Client: Which surface does this antibody Fv cover on its target, an HNH endonuclease family protein from Enterobacteriaceae?

The target sequence: MPFDSVINQINQHADNSGFIAALDEDLYEPRPNQVNLIKAILLRLDMEQQDESVIKTYTGRITIEHILPQALVNEYWINRFQPQEHVYWLHKIGNLTLISGSKNSEAQHYDFIKKKSIYEKLNSKSSFDLTKDVCNSSEWGLAELKMRHEKNENAIEEALVGLTYLKSSTRNNVAVELSKS

The starting design: VH: DVQLQESGPSLVKPSQTLSLTCSVTGDSIRSPDVSWIRKFPGNRLEYMGYVNILGFADYNPSLKSRISITRDTSKNQYYLDLNSVTTEDTATYYCANLKRSYWGQGTLVTVSA VL: DIVLTQSPATLSVTPGNSVSLSCRASQSVGYFLHWYQQKSHESPRLLIKAVLLLMSGIPSRFSGSGSGTDFTLSINSVETEDFGMYFCQQSNESTDTFGGGTKLEIK

Predicted structure:
């Protein structure tokens, strides 16, 4: 599924109330078309954080990363999330980011400090501003997750509403072609 | 709140195409995902497929050769087409948004000569 | 396809008593396991999402537990409105599947 095609579809369905409500639901699902949608949303968020003078090329394998891991086994996460909070927030846009490379099932269990070190290493090869922003936190608990969730929702809503006066018209800023809403 | 309602024929002949419509009404102008599920006479439920908020469909592989799920966003309607039906396709058909648990009332479709 | 096996097929209970309904998956589904209730002549209603998440408007006497392949829906102090069919559903892989159901009926 072409990335530009998915971005165009998102822009065509910018009914803010319905689309934003969908972002409050669990976003991550392992189905192929849902995975591509999630990547497109996260790439769109990453583009919103870029300097307008910088053209970023996305190459290689891009993987959706859960900051709060899917398996609640490390004491770091167990001490910070109740089981109900874990399953509620696990698949929300506030807990999802992008990394380069293949998933490492062992790394999914790491505490936030070790995950942050890995993210910083991967960003030296393929920079995701969305993930760099996660690395600015000293810890990751429910408060940090909720704050990021609201930040991500607001950023998407503003990008869709304000598309007609965004300055950049690069190829990786597909909203320019659809800003005539 | 959001309401879903299935409509279409209650009787279809074997080898024909079963066509159903899901109409979405209520406070939401656009539903994000609509799934189709059917319940066979033995209380067995089968997921048929869905169309996501971008209009891309995904289907149960057992049905993929003869199923189509589409939508018309201007009418807020979602469509199920099932080709080449047999008596084994007799079921109650539901449209639903599974994430928010909004379900239609269901419509019984009988496939009989 | 992932097969979900529900047991027992029928469970008779006197109101006020507690019950547990079992769902077993043929392979791990992680936390992508959901519980539905369907009363006679009604559409299915989602009770519990992702093993543990009680949906809005569902009484607190309902709870879920388990992980991987073995899951349980618990109802503390069953009320007369709870009688009906209960289904588990998995959404872990490409094709969702449902269990065969457990009928909860009055003893």
């Amino acid at each position: 599924m072409p990335f530009d095609s998915v971005i165009n579809q998102i822009n065509q369905h910018a009914d803010n109330s319905g689309f934003i409500a969908a972002l409050d639901e669990d976003l991550y699902e392992p189905r192929p078309n849902q995975v591509n949608l999630i990547k497109a949303i996260l790439l769109r968020l990453d583009m919103e954080q870029q300097d307008e003078s910088v053209i970023k090329t996305y190459t290689g394998r891009i993987t959706i990363e859960h900051i709060l891991p899917q398996a609640l086994v490390n004491e770091y996460w167990i001490n910070r999330f109740q089981p109900q909070e874990h399953v509620y927030w696990l698949h929300k846009i506030g807990n999802l980011t992008l990394i380069s490379g293949s998933k490492n099932s062992e790394a999914q269990h790491y505490d936030f400090i070790k995950k942050k070190s890995i993210y910083e290493k991967l960003n030296s090869k393929s920079s995701f501003d969305l993930t760099k922003d996660v690395c600015n936190s000293s810890e990751w608990g429910l408060a940090e997750l909720k704050m990021r969730h609201e930040k991500n929702e607001n950023a998407i809503e503003e990008a869709l509403v304000g598309l007609t006066y965004l300055k950049s018209s690069t190829r990786n800023n597909v909203a320019v072609e659809l800003s005539k809403s | 709140d959001v309401q879903l309602q299935e409509s279409g024929p209650s009787l279809v002949k074997p080898s024909q195409t079963l066509s159903l419509t899901c109409s979405v009404t209520g406070d939401s102008i656009r539903s994000p995902d609509v799934s189709w599920i059917r319940k066979f006479p033995g209380n067995r439920l089968e997921y048929m497929g869905y169309v996501n908020i971008l209009g891309f469909a995904d289907y149960n592989p057992s049905l993929k050769s003869r199923i189509s799920i589409t939508r018309d966003t201007s009418k807020n309607q979602y469509y199920l087409d099932l080709n080449s039906v047999t008596t084994e396709d007799t079921a109650t058909y539901y449209c639903a948004n599974l994430k928010r648990s909004y379900w239609g009332q269901g419509t019984l479709v009988t496939v009989s000569a | 396809d992932i097969v979900l096996t529900q047991s027992p097929a029928t469970l008779s209970v006197t109101p006020g008593n507690s019950v547990s309904l079992s769902c077993r998956a043929s392979q791990s589904v992680g936390y992508f396991l959901h519980w539905y209730q369907q009363k006679s002549h009604e559409s299915p209603r989602l009770l519990i999402k992702a093993v543990l998440l009680l949906m809005s408007g569902i009484p607190s006497r309902f709870s879920g537990s388990g992980s991987g392949t073995d899951f349980t829906l618990s109802i503390n102090s069953v009320e007369t409105e709870d009688f009906g069919m209960y289904f588990c559903q998995q959404s872990n892989e490409s094709t969702d599947t449902f269990g065969g159901g457990t009928k909860l009926e009055i003893k």

Consultant: It covers several helices and a charged loop running from Glu25 to Arg31. Heavy-chain CDR-H2 lies against the target's Gln9, Phe19, Asn33 and Leu37, while the light chain reaches its Pro83 to His91 stretch. Numbering is sequential along each chain. All structures and binding effects here are computed, not measured. Each step is compared with the template, the best design so far.

Client: What does light-chain F32W do to binding?

Consultant: It weakens predicted binding. In CDR-L1, Phe32 rests on the target's His91, and tryptophan adds Tyr28, Glu29 and Pro30. However, heavy-chain Phe56 loses the target's Asn33, so the larger ring may shift the fit.

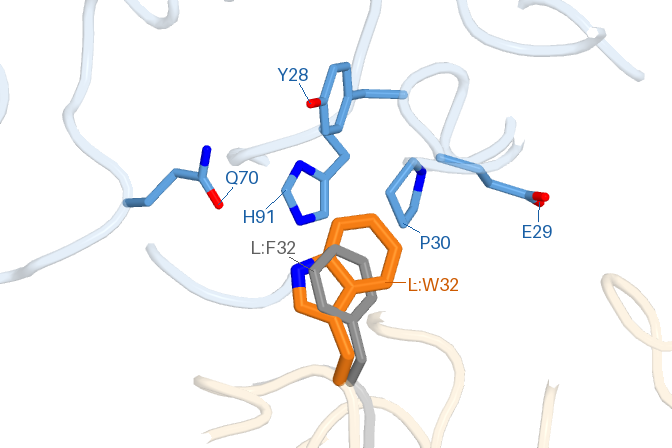
Light-chain F32W near target Tyr28, Pro30 and His91, with the old side chain gray, the new one orange and the target's residues blue. These views use one predicted model apiece and draw its polar contacts as dashes; only those that persist from model to model count as bonds in the text.

Client: Is binding worse or better with heavy-chain F56L and light-chain K49R?

Consultant: Better, as modelled, and this becomes the template. In CDR-H2, Phe56 lies against the target's Met1, Gln9 and Asn33, while leucine keeps just Asn33. In the framework, Arg49 preserves lysine's salt bridge to target Asp26, though near the like-charged Lys92. The contacts don't explain the gain, and neither replacement can take sole credit.

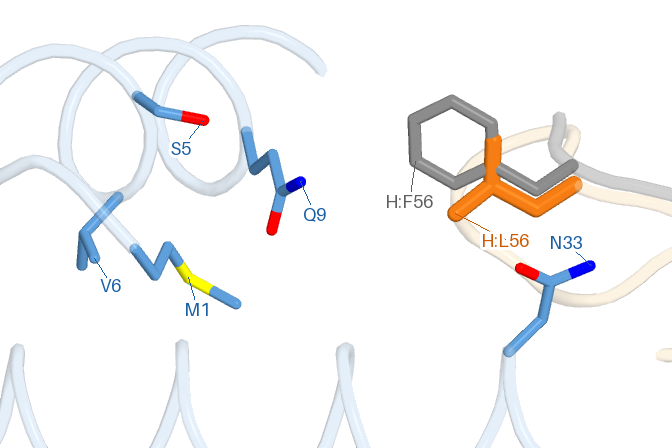
Heavy-chain F56L near target Met1, Gln9 and Asn33.

Client: Does heavy-chain L56I with light-chain Y31R and R49D compromise binding?

Consultant: Yes, severely in the prediction, which gives no reliable bound arrangement. In the template, Leu56 meets the target's Asn33, Tyr31 its His86 and Val87, and Arg49 its Asp26. Placing aspartate opposite Asp26 could turn attraction into repulsion, but any of the replacements may contribute.

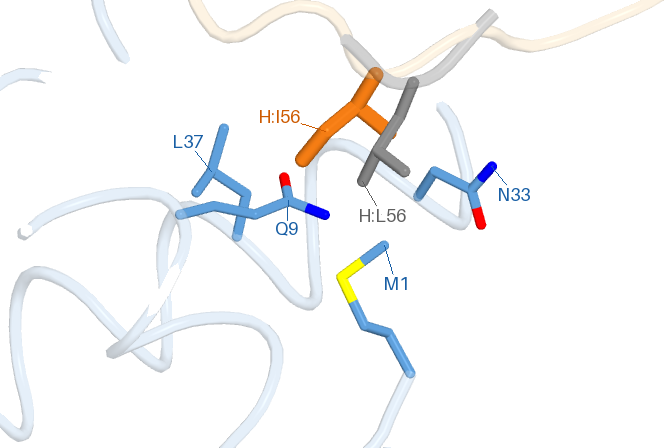
Heavy-chain L56I near target Met1, Asn33 and Leu37.

Client: What does heavy-chain N52S do?

Consultant: It weakens predicted binding greatly, and the antibody cannot be placed with confidence. Asn52 only grazes the target's Asn33, Gln34 and Leu37. Its amide may support the shape of CDR-H2 in a way the shorter serine cannot.

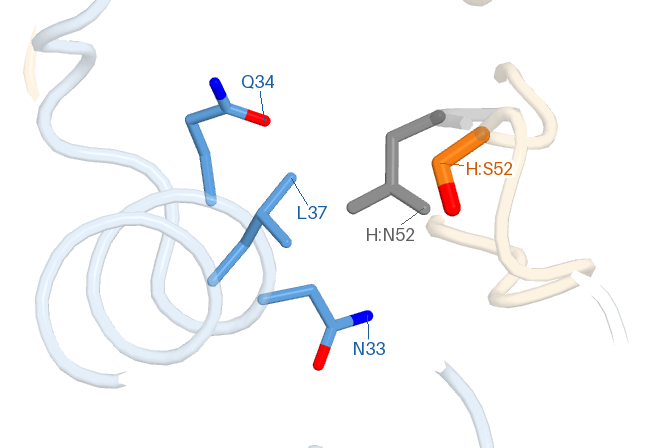
Heavy-chain N52S near target Asn33, Gln34 and Leu37.

Client: Is binding worse or better with light-chain Y31A?

Consultant: Neither; computed binding is about unchanged, and the template stays. Tyr31 in CDR-L1 covers the target's His86 and Val87, whereas alanine just brushes Val87. The ring apparently contributes little.

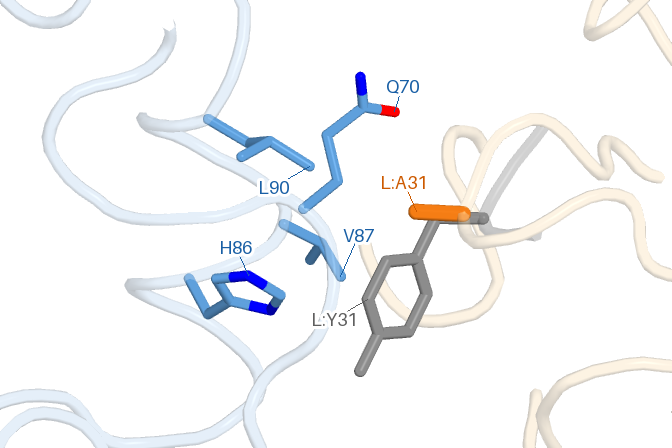
Light-chain Y31A near target His86 and Val87.

Client: Does light-chain R49L compromise binding?

Consultant: Yes, it is predicted to. Arginine's salt bridge to target Asp26 disappears, and leucine finds no lasting partner. Heavy-chain Asp58 also loses its hydrogen bond to target Asn33. Pairing with Asp26 seems to outweigh any repulsion from the target's Lys92.

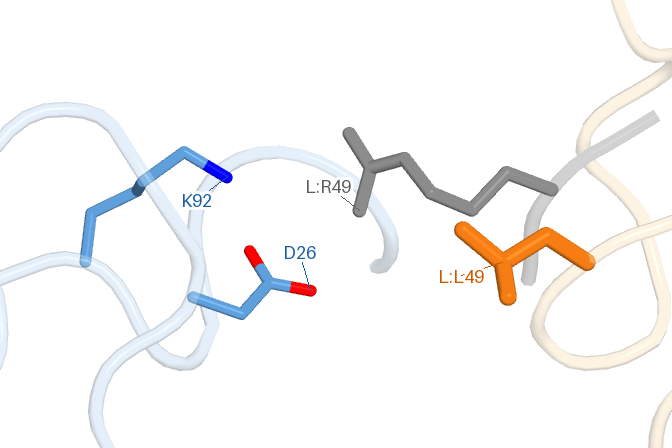
Light-chain R49L near target Asp26 and Lys92.

Client: What does light-chain E93T do to binding?

Consultant: It strengthens predicted binding and joins the template. In CDR-L3, glutamate skims the target's Arg31, and threonine skims Pro30 instead. Such faint contacts explain little, though a smaller, neutral residue may suit this loop.

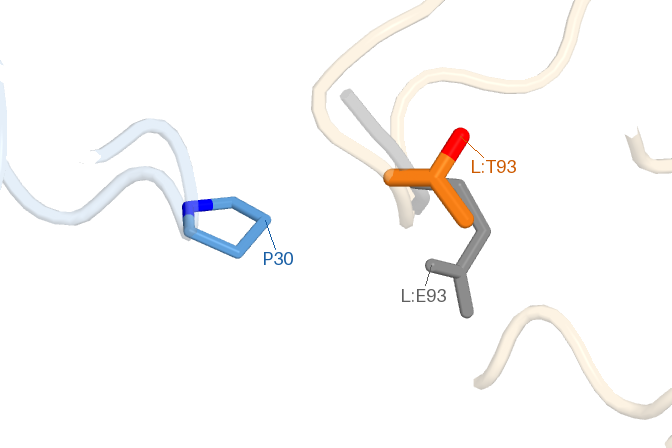
Light-chain E93T near target Pro30.

Client: Is binding worse or better with heavy-chain K99R and light-chain N92G?

Consultant: Neither, by the prediction, so they are set aside. In CDR-H3, arginine keeps lysine's salt bridge to target Glu29 and hydrogen-bonds to the backbone of Asp26. Either positive side chain seems to serve. In CDR-L3, Gly92 only brushes target Pro30, as asparagine does.

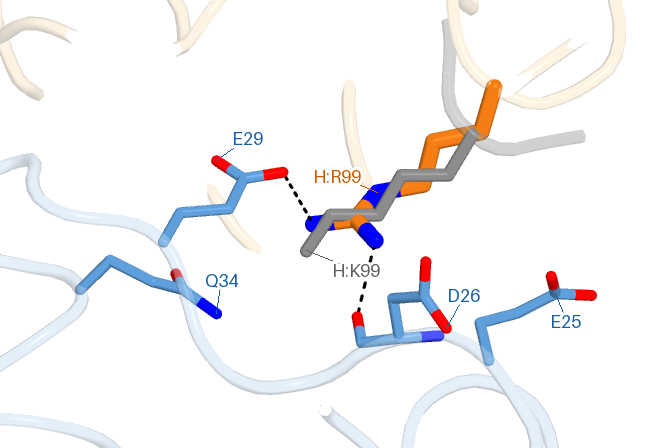
Heavy-chain K99R near target Asp26 and Glu29.

Client: Do heavy-chain A57S and light-chain S94D compromise binding?

Consultant: No, they roughly match the template in the model, and it stays. Position 57 in CDR-H2 bonds to target Asn33 through its backbone, which serine preserves. In CDR-L3, Ser94 grazes the target's Arg31 and Pro32, while aspartate settles against Arg31 without a salt bridge.

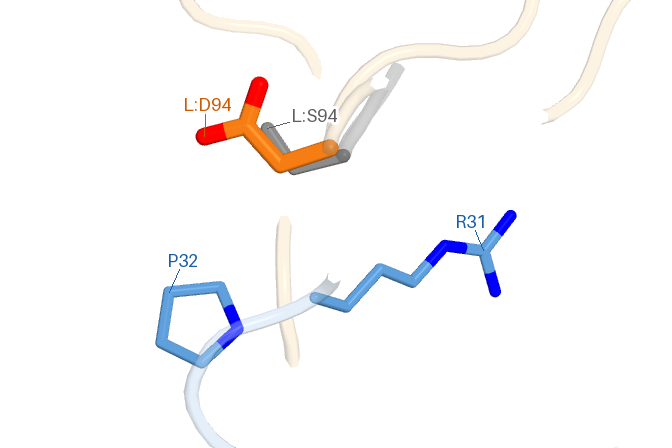
Light-chain S94D near target Arg31 and Pro32.

Client: What do heavy-chain I29W and Y50H with light-chain L53Y do?

Consultant: They weaken modelled binding. Position 29 in CDR-H1 grazes target Gly18 either way, and His50 rests on target Arg31 as tyrosine does. In CDR-L2, Leu53 fits against the target's Gln84, Val87 and Tyr88, but tyrosine hardly reaches the first two and loses Tyr88. Heavy-chain Asp58 also loses its bond to Asn33. These losses may outweigh the packing gained elsewhere, though no replacement is isolated.

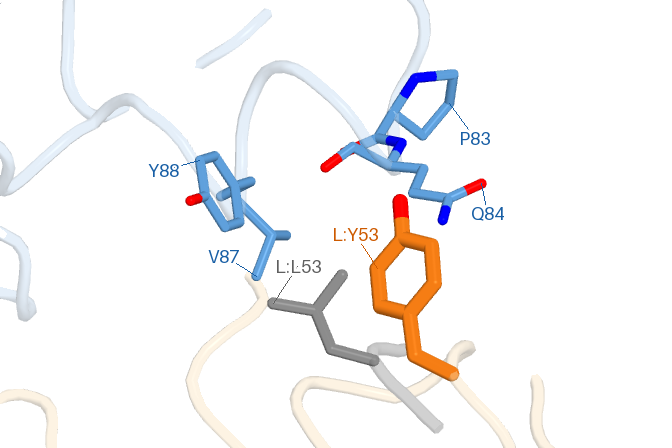
Light-chain L53Y near target Gln84, Val87 and Tyr88.

Client: Is binding worse or better with heavy-chain I29V and L56P plus light-chain D96S?

Consultant: Worse, in the prediction. Val29 still just skims target Gly18. Pro56 trades leucine's packing on the target's Met1 and Asn33 for a backbone bond to Asn33, while neighbouring Ala57 loses its own. In CDR-L3, Ser96 gives up aspartate's salt bridge to target Arg31. The lost charge pair and the rigid proline are both plausible causes.

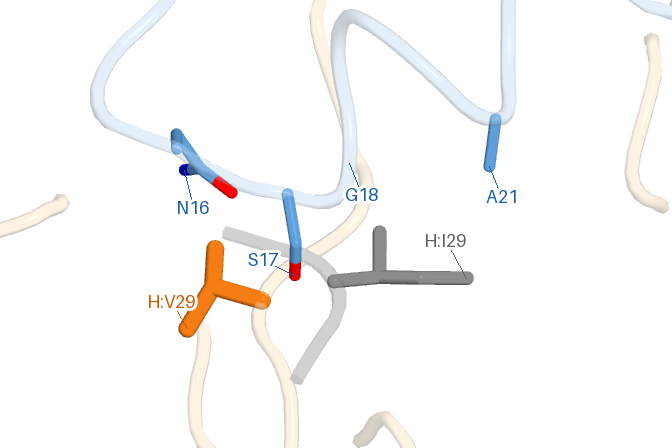
Heavy-chain I29V near target Gly18 and Ala21.

Client: Do heavy-chain Y50E and K99T compromise binding?

Consultant: Yes, the predicted loss is large. Glu50 keeps tyrosine's contact with target Arg31 and adds a salt bridge. But Thr99 swaps lysine's bridge to target Glu29 for a hydrogen bond to Glu25, and heavy-chain Asp58 loses its bond to Asn33. Removing a positive charge while adding a negative one may suit this largely acidic loop poorly.

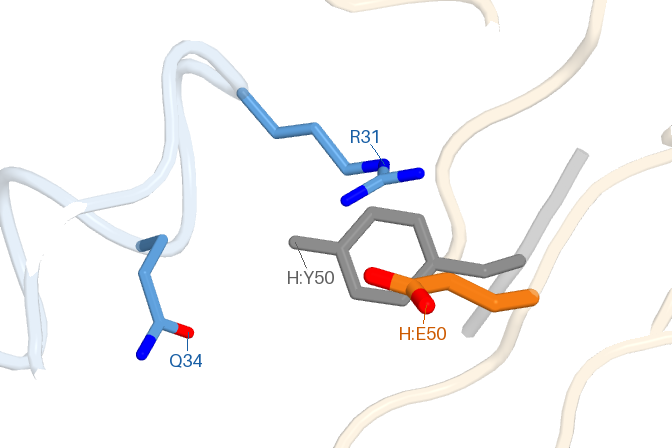
Heavy-chain Y50E near target Arg31 and Gln34.

Client: What does heavy-chain A57S do together with light-chain N92G and S94D?

Consultant: The combination strengthens predicted binding and becomes the template. Ser57 keeps the backbone bond to target Asn33, Gly92 still brushes Pro30, and Asp94 now rests on Pro32, which serine only grazes. Heavy-chain Tyr50 gains a hydrogen bond to target Gln34, and light-chain Phe32 gains packing on Pro30. These replacements make no difference in their earlier pairings, so they may act jointly, perhaps with glycine's flexibility letting CDR-L3 settle.

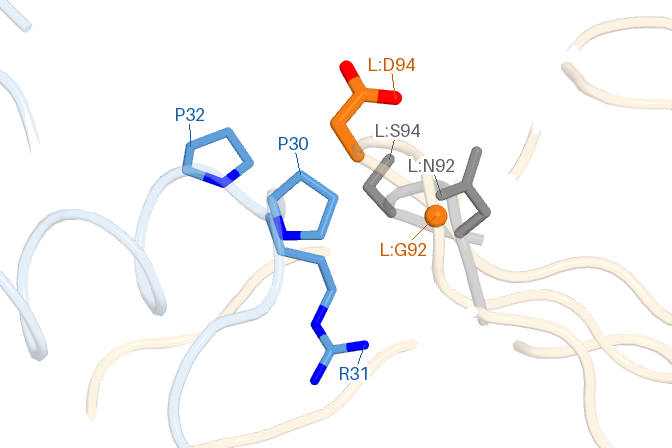
Light-chain S94D and N92G near target Pro30, Arg31 and Pro32.

Client: Is binding worse or better with heavy-chain S28F and light-chain R49Y?

Consultant: Worse, as computed. Position 28 in CDR-H1 stays clear of the target either way. Tyr49 touches and hydrogen-bonds to target Asp26 but cannot reproduce arginine's salt bridge. Heavy-chain Arg71 loses its bond to target His13, although other hydrogen bonds appear. The missing charge is a likely cause, consistent with R49L.

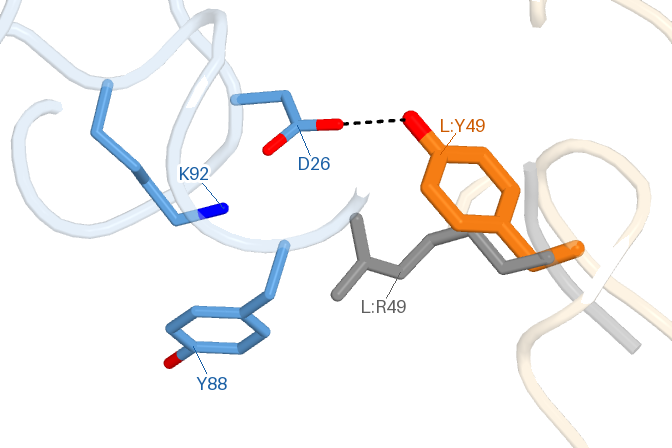
Light-chain R49Y near target Asp26 and Lys92.

Client: Which design is best overall?

Consultant: The one carrying heavy-chain F56L and A57S with light-chain K49R, N92G, E93T and S94D. Its predicted binding is far better than the start's, with moderate confidence in the modelled interface.

Its sequence: VH: DVQLQESGPSLVKPSQTLSLTCSVTGDSIRSPDVSWIRKFPGNRLEYMGYVNILGLSDYNPSLKSRISITRDTSKNQYYLDLNSVTTEDTATYYCANLKRSYWGQGTLVTVSA VL: DIVLTQSPATLSVTPGNSVSLSCRASQSVGYFLHWYQQKSHESPRLLIRAVLLLMSGIPSRFSGSGSGTDFTLSINSVETEDFGMYFCQQSGTDTDTFGGGTKLEIK

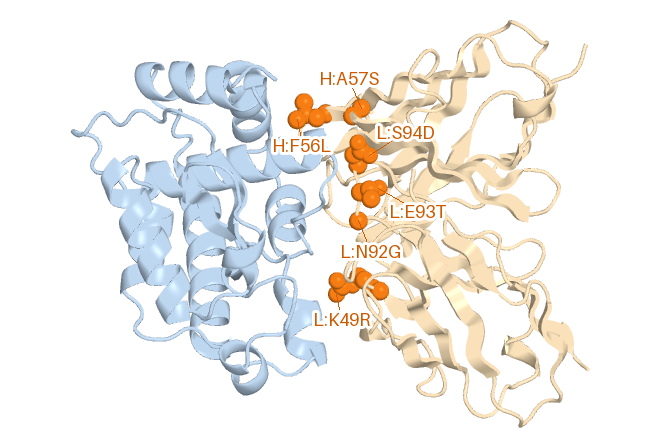
The whole final complex, with the target pale blue, the binder pale orange and side chains that differ from the start as orange spheres.

Client: What does this target want from a binder?

Consultant: The predictions favor matching charges along its loop: positive side chains at light-chain 49 and heavy-chain 99 and 100 for the acidic Glu25, Asp26 and Glu29 patch, and light-chain Asp96 for Arg31. In heavy-chain CDR-H2, they favor Asn52, Ser57 and Asp58 bonding to target Asn33 and Tyr50 to Gln34, with aliphatic residues at 53, 54 and 56 for packing. Light-chain Phe32 suits the target's Pro30 and His91, and leucines at 52 and 53 suit the area around Val87. Small residues fit light-chain 92 to 94, while the ring at light-chain 31 seems dispensable.

They argue against shortening heavy-chain Asn52 to serine, enlarging light-chain Phe32 to tryptophan, or losing the positive charge at light-chain 49. Less certainly, since these come in combinations, they disfavor proline at heavy-chain 56, tyrosine at light-chain 53, and neutralizing heavy-chain 99 or light-chain 96.